# Redesigning a minibinder against a peptidoglycan binding-like domain-containing protein

The starting design was a 66-residue minibinder, two helices joined by a long loop, set against a peptidoglycan binding-like domain-containing protein.

Target sequence: MRIHGRTLRGAAIALSLAAAGTLAMGTGPASAKVSDGWVRGYDTWTDDWNDEGVLSQYNYSASNAVGLWQRILVAEGAKLDNGSNFVVNNIDCYFGDKTHQATMNLQKRWGLTADGKVGSGTFGRANKNLFKNFGSTVRGETLHLTYKAGDGTIEHFSRNTEGKYRFLDMQNNERQAGYTYRTCRT

Starting binder: MSEEQKRELFLMFAQLLQAFRNFLRRLAAGESAASAEDAGEPSPEEERRYYESSLRAFRREIRKLQ

Predicted complex (target, then binder):
């Protein structure tokens, strides 16, 4: 259920920023999250996506991880090149031309490099729009999160008991955001 | 808790319940088990843990409203 016309004001999210390039040394293997097979996080959610990706037309292009990103594109009303929105019926877990266009245009809106590829910079920017709804950051417990888009649109994401992120596909089935499989119903 | 926060809480719980009912329907039809084995979807036990933990967490949050 969406709340029509409801907009969250106070949009300036407090950024806990670190210089992007040097953080890679402190987090070391960004590939550790991809090699784990899922978009996954533990403890505080505020940096869960800082090491995720890359998703593109050529990387993990047929995966549930793409579906999680597509849900973010819907929440943000990301534009296709023809000016129409990326919509729920586009959440097919396949990084095709529409997903590339919407990603590129959202990156432009966010002041990022608009290459249409979802690396740590783009995924990490989206992470700043996650807020706790209910649940726990304790390992072994679930955490339910509200994604709040710039226009106040809200969407639900969650972490399961193993930290794996979950999202709704186009038919509102909950899926786990795995990098190596695609189970979204179309 | 603000009125907006309460609305968001119950909205998400309603979505969680709908997802849970859809999961049970697919299990009864035999669809989820086959897909999980082939596609890496969660096992029934993994899903049970998810919904049990989530229900417990929601109950804790609701108790804060008392």
């Amino acid at each position: 259920m969406r709340i029509h016309g409801r907009t969250l004001r106070g949009a300036a999210i407090a950024l806990s920023l670190a210089a992007a390039g040097t953080l890679a040394m402190g987090t070391g293997p960004a590939s550790a999250k991809v090699s784990d097979g899922w978009v996954r996080g533990y403890d505080t959610w505020t940096d869960d996506w800082n090491d995720e990706g890359v998703l593109s037309q050529y990387n993990y292009s047929a995966s549930n991880a793409v579906g999680l990103w597509q849900r973010i594109l819907v929440a943000e009303g990301a534009k296709l090149d023809n000016g129409s929105n990326f919509v729920v019926n586009n959440i097919d877990c396949y990084f095709g031309d529409k997903t590339h266009q919407a990603t590129m245009n959202l990156q432009k809106r966010w002041g990022l490099t608009a290459d249409g590829k979802v690396g740590s910079g783009t995924f990490g920017r989206a992470n700043k729009n996650l807020f706790k709804n209910f649940g726990s950051t304790v390992r072994g417990e679930t955490l339910h999160l509200t994604y709040k888009a710039g226009d106040g649109t809200i969407e639900h994401f969650s972490r399961n008991t193993e930290g794996k992120y979950r999202f709704l596909d186009m038919q509102n089935n909950e899926r786990q955001a795995g990098y190596t499989y695609r189970t979204c119903r179309t | 808790m603000s009125e907006e926060q309460k609305r968001e809480l119950f909205l998400m719980f309603a979505q969680l319940l709908q997802a849970f009912r859809n999961f049970l329907r697919r299990l009864a039809a035999g669809e989820s088990a086959a897909s999980a084995e082939d596609a890496g979807e969660p096992s029934p036990e993994e899903e049970r843990r998810y919904y049990e933990s989530s229900l417990r967490a929601f109950r804790r949050e609701i108790r804060k409203l008392q």

The binder lay across a set of target strands and their neighboring loops. Its first helix rested on target N133, F134, H144, H156 and E174, and its loop reached Q176 and T183. Its second helix ran from target F134 past T142 to the charged E162 and R166.

All structures and outcomes here were computed, not measured in an experiment. Each candidate was built on the baseline, the best design up to that point. Substitutions are always in the binder, and residues numbered above 66 belong to the target.

## 1. Y50D

Y50, in the second helix, lay against target T142, H144, S158, N160 and R166 and hydrogen-bonded to S158 and E174. Replacing it with aspartate left predicted binding about the same, and the baseline stood. The binder shifted, with D50 forming a salt bridge to R166 and a hydrogen bond to the T161 backbone. These may have offset the loss of the ring.

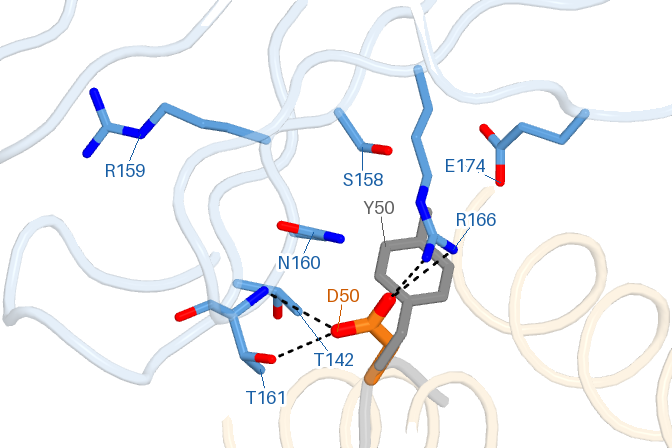
Y50D near target T142, N160, T161 and R166, with the old side chain gray, the new one orange and target residues blue. The close-ups each come from a single predicted structure, whose polar contacts are dashed; the discussion ignores those that don't recur across predictions.

## 2. M12I, R26F, A39F and Y50H

In the first helix, M12 sat against target N133 and H156, and R26 grazed N173. Loop residue A39 brushed Y181 and T183, while Y50 made the contacts described above. Together, the substitutions were predicted to weaken binding and were dropped. The binder moved, I12 met F134, and neither phenylalanine found a firm partner. H50 kept some packing but none of the tyrosine's hydrogen bonds, a possible cost that could not be separated from the other changes.

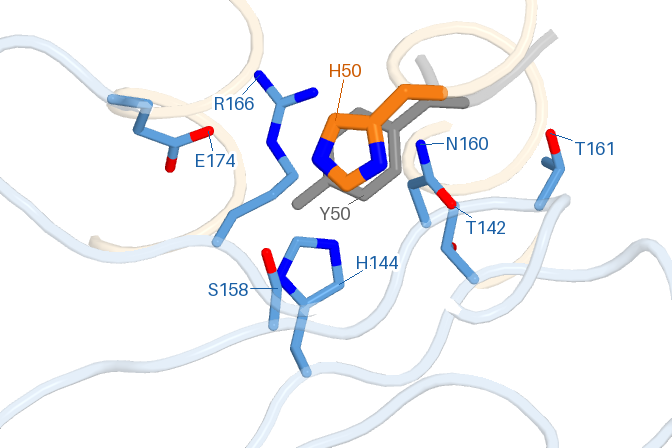
Y50H near target T142, N160 and R166, with the old binder laid onto the new pose.

## 3. L11S, M12A, A39S and G40D

Of these four residues, only M12 had a real hold on the target, at N133 and H156. L11 had no lasting contact, and A39 and G40 skimmed Y181. By the model, this candidate was far less likely to bind, and it was discarded. No reliable placement emerged, so there were no new contacts to read. Trimming two large hydrophobic side chains from the first helix may have contributed.

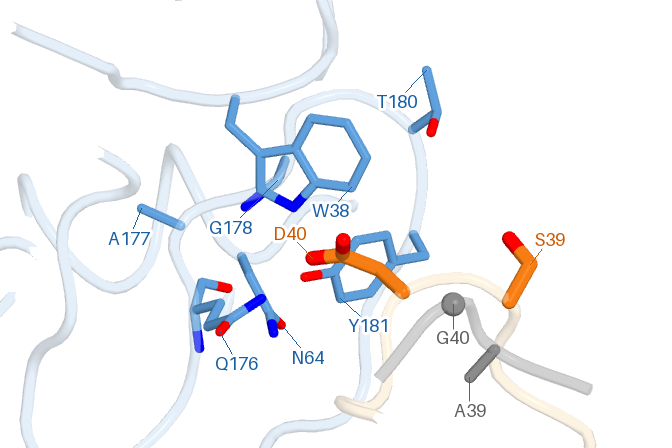
G40D and A39S near target Q176, T180 and Y181, with the variant laid onto the earlier design's pose.

## 4. A19V, E31K, E47R and S53R

A19 touched target E174, E31 had no regular partner, E47 formed a salt bridge with R166, and S53 hydrogen-bonded to T142. Predicted binding weakened sharply, and the baseline was kept. The complex could not be modelled with confidence. Plausibly R47 repelled R166, or R53 was too bulky beside T142, but neither was tested alone.

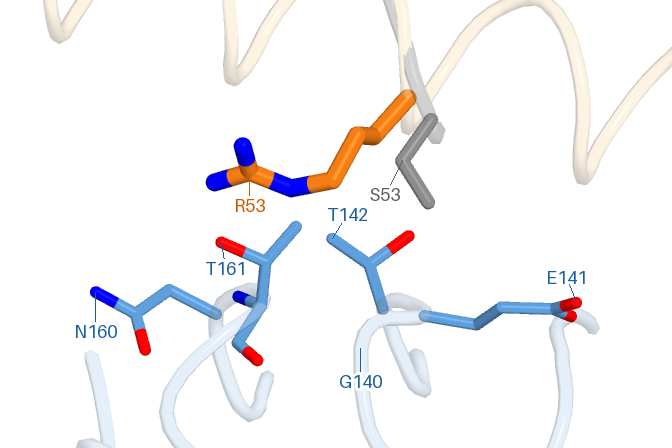
S53R near target E141 and T142, with the variant laid onto the earlier design's pose.

## 5. E8P

E8, early in the first helix, made a backbone hydrogen bond with target N133 and a salt bridge with K148. Proline here made the binder less likely to bind, by the model, and was rejected. The backbone bond survived, but the salt bridge went, as did M12's contact with N133. Proline lacks an amide hydrogen and may have disturbed the helix.

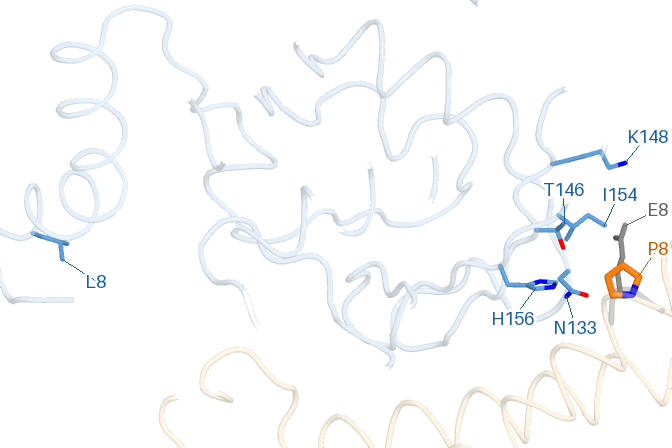
E8P near target N133, K148 and H156.

## 6. E8S

Serine next replaced the same glutamate, the partner of target N133 and K148. Predicted binding was essentially unchanged, so E8 stayed. S8 kept the backbone bond and added hydrogen bonds to N133 and T146. The salt bridge thus looked replaceable, and its loss alone seemed unlikely to explain the proline result.

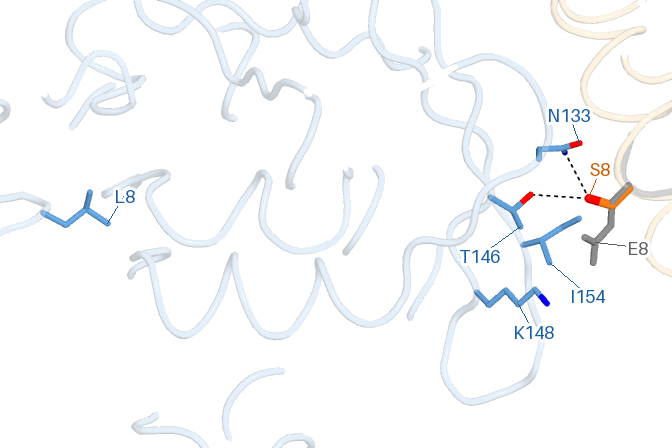
E8S near target N133, T146 and K148.

## 7. Y50Q

Glutamine replaced the tyrosine that spanned target T142, H144, S158, N160 and R166. The model found this candidate about as likely to bind as the baseline, which remained. Q50 hydrogen-bonded to T142 and the T161 backbone, and the binder shifted, gaining and losing the same first-helix contacts as with aspartate. This polar site evidently did not require an aromatic ring.

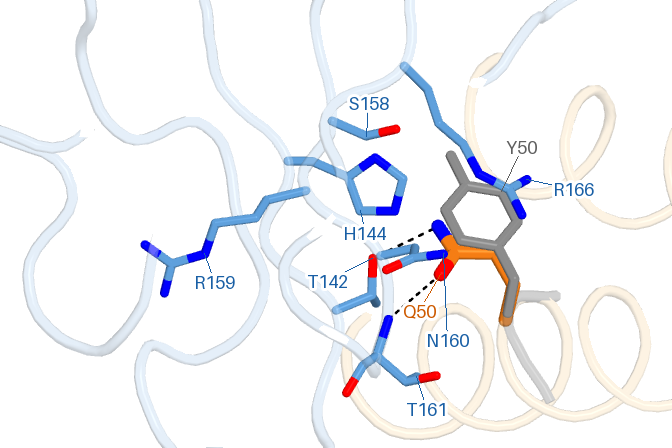
Y50Q near target T142, N160, T161 and R166.

## 8. E4D

E4, near the binder's N-terminus, had no persistent contact with the target. Shortening it made no appreciable difference to predicted binding, and the substitution was not kept. D4 also stayed out of the interface, presumably the reason it mattered so little.

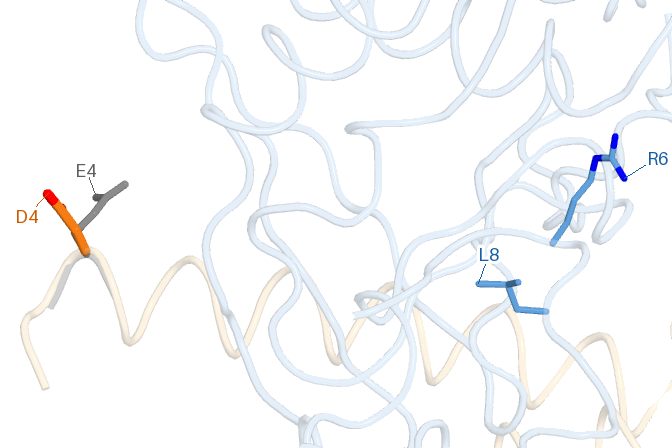
E4D with target R6 and L8.

## 9. M12Q

Glutamine replaced the methionine lying against target N133 and H156. This substitution was predicted to strengthen binding, and the candidate became the baseline. Q12 nestled against F134, H144 and H156 and hydrogen-bonded to N133 and the backbones of L145 and F157. Its amide probably suited the site by offering similar reach plus hydrogen bonds that methionine could not make. Elsewhere, binder E8 traded its K148 salt bridge for a hydrogen bond to H156.

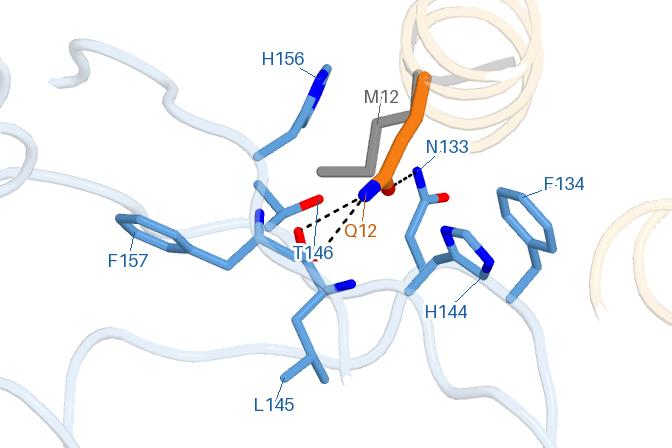
M12Q among target N133, F134, H144, L145, H156 and F157.

## 10. E41N, P42E, S53N and F58W

In the loop, E41 engaged target R175 and T183, and P42 leaned on Q176. In the second helix, S53 bonded to T142 and F58 rested on F134. The combination greatly weakened predicted binding and was set aside. The binder was displaced, N41 and N53 held no stable contacts, and E42 bonded to Q176 but approached the like-charged E162. W58 reached F134 and H156. Lost polar contacts and repulsion were both plausible causes.

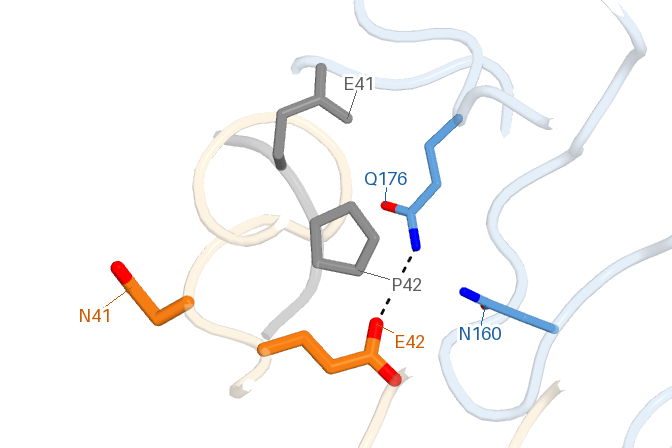
E41N and P42E near target N160 and Q176, with the old binder laid onto the new pose.

## 11. L9N, G40K, Y50D and F58Y

L9 and F58 both touched target F134, G40 made a backbone hydrogen bond with Y181, and Y50 still covered the patch around S158. The model judged this candidate much less likely to bind, so nothing was carried forward. N9 and Y58 still met F134, K40 lay against Y181, and D50 paired with R166, while binder R49 lost its salt bridge to E162. Since Y50D alone had been neutral on the starting design, suspicion fell on the others, perhaps the added polarity around F134.

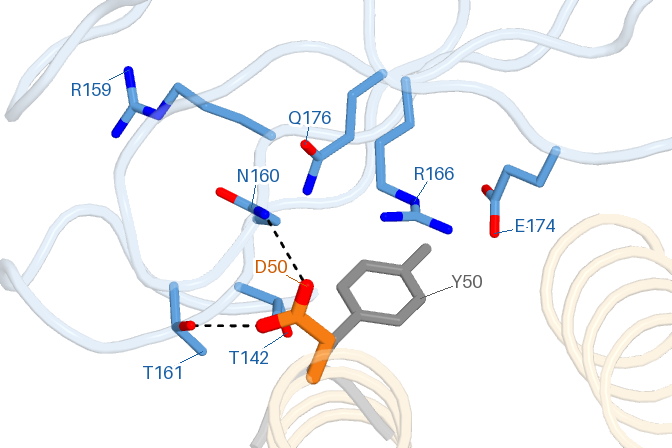
Y50D near target N160, T161 and R166.

## 12. E41D

Loop residue E41 formed a salt bridge with target R175 and a hydrogen bond with T183. Aspartate was predicted to weaken binding and was not adopted. D41 kept both interactions, so the local contacts did not explain the result. Farther away, binder Q12 lost its bond to the F157 backbone amid a small rearrangement.

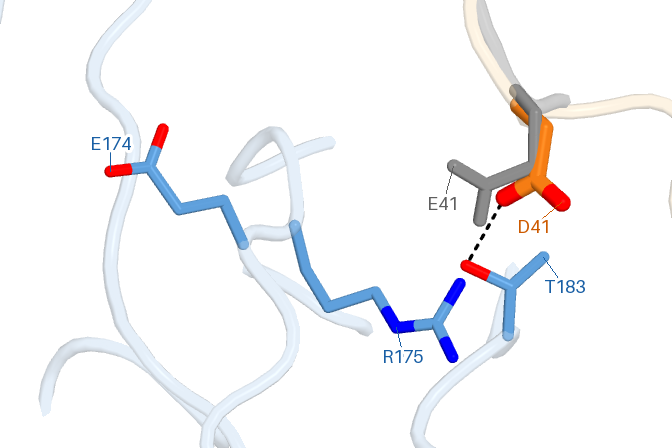
E41D near target R175 and T183.

## 13. F58Y

F58 lay against target F134. Adding a hydroxyl lowered the modelled likelihood of binding, and phenylalanine stayed. Y58 gained contact with H144 and a hydrogen bond to H156, but the binder moved, taking Q12 off F134 and breaking E8's bonds to N133 and H156. Accommodating the hydroxyl may have cost more than its new bond returned.

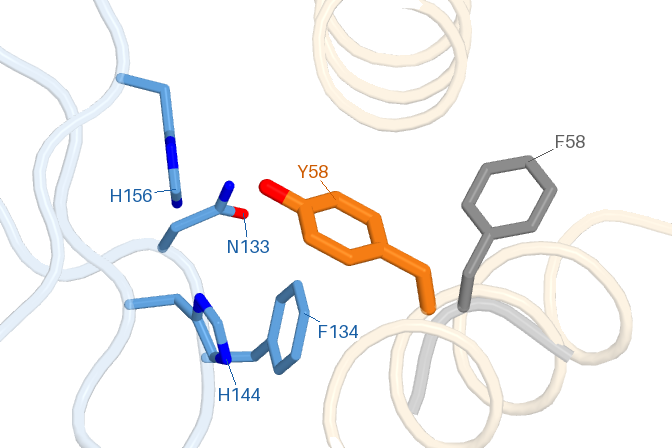
F58Y near target F134, H144 and H156, with the old binder laid onto the new pose.

## 14. Q15I, E46T, Y50D and S54T

Q15 only brushed target H156 and L168. E46 bonded to N160 and K164 but sat near the like-charged E162. Y50 occupied its usual patch, and S54 hydrogen-bonded to T142 and H144. With all four replaced, the binder was more likely to bind, by the model, and became the new baseline.

In a shifted pose, I15 fitted against F134, H144 and H156, and T46 hydrogen-bonded to E162. D50 engaged N160, T161 and R166, while T54 kept serine's bonds and also reached F134. Better nonpolar packing and relief of repulsion were likely explanations, though no single substitution could be credited.

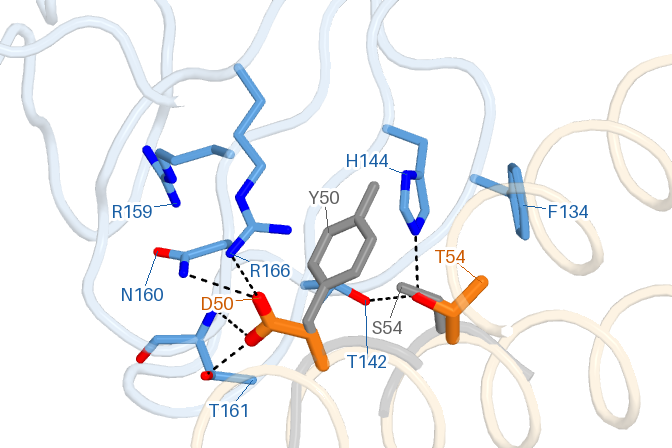
Y50D and S54T near target F134, T142, H144, N160, T161 and R166.

## 15. Q for E at position 8: E8Q

In this baseline, E8 no longer had a consistent target partner. Glutamine left predicted binding roughly where it was and was not retained. Q8 hydrogen-bonded to N133 as the binder shifted, but a bond at this peripheral position apparently added little.

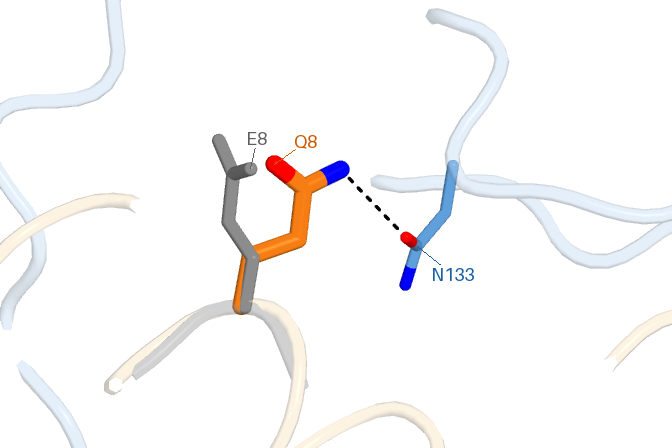
E8Q near target N133, with the old binder laid onto the new pose.

## What the predictions favored

The best design was candidate 14, carrying M12Q, Q15I, E46T, Y50D and S54T. Its interface was modelled with confidence, and it was predicted to bind more strongly than the starting design.

Final binder: MSEEQKRELFLQFAILLQAFRNFLRRLAAGESAASAEDAGEPSPETERRDYESTLRAFRREIRKLQ

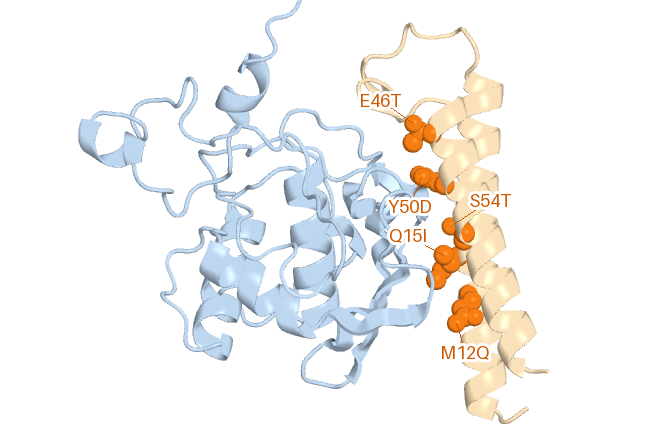
The final complex, with the target pale blue, the binder pale orange and the side chains that differ from the start as orange spheres.

Around target F134, H144 and H156, the predictions favored nonpolar packing edged with hydrogen bonds. Glutamine at binder position 12 was the only substitution to improve predicted binding alone. Isoleucine at 15 and threonine at 54 covered this patch as part of a successful group.

Along the target's polar stretch, the favored design placed small hydroxyl side chains at 53 and 54 beside T142. Its acidic E47 and D50 faced R166, although position 50 also accepted tyrosine or glutamine. Neutral T46 and basic R49 met E162, and in the loop E41 and P42 held T183 and Q176.

Binder positions 4 and 8 tolerated the polar replacements tried. The predictions argued against proline at 8, aspartate at 41 and tyrosine at 58. More tentatively, since the evidence came from combined substitutions, they disfavored alanine at 12, larger residues at 53, and like charges facing target E162 or R166.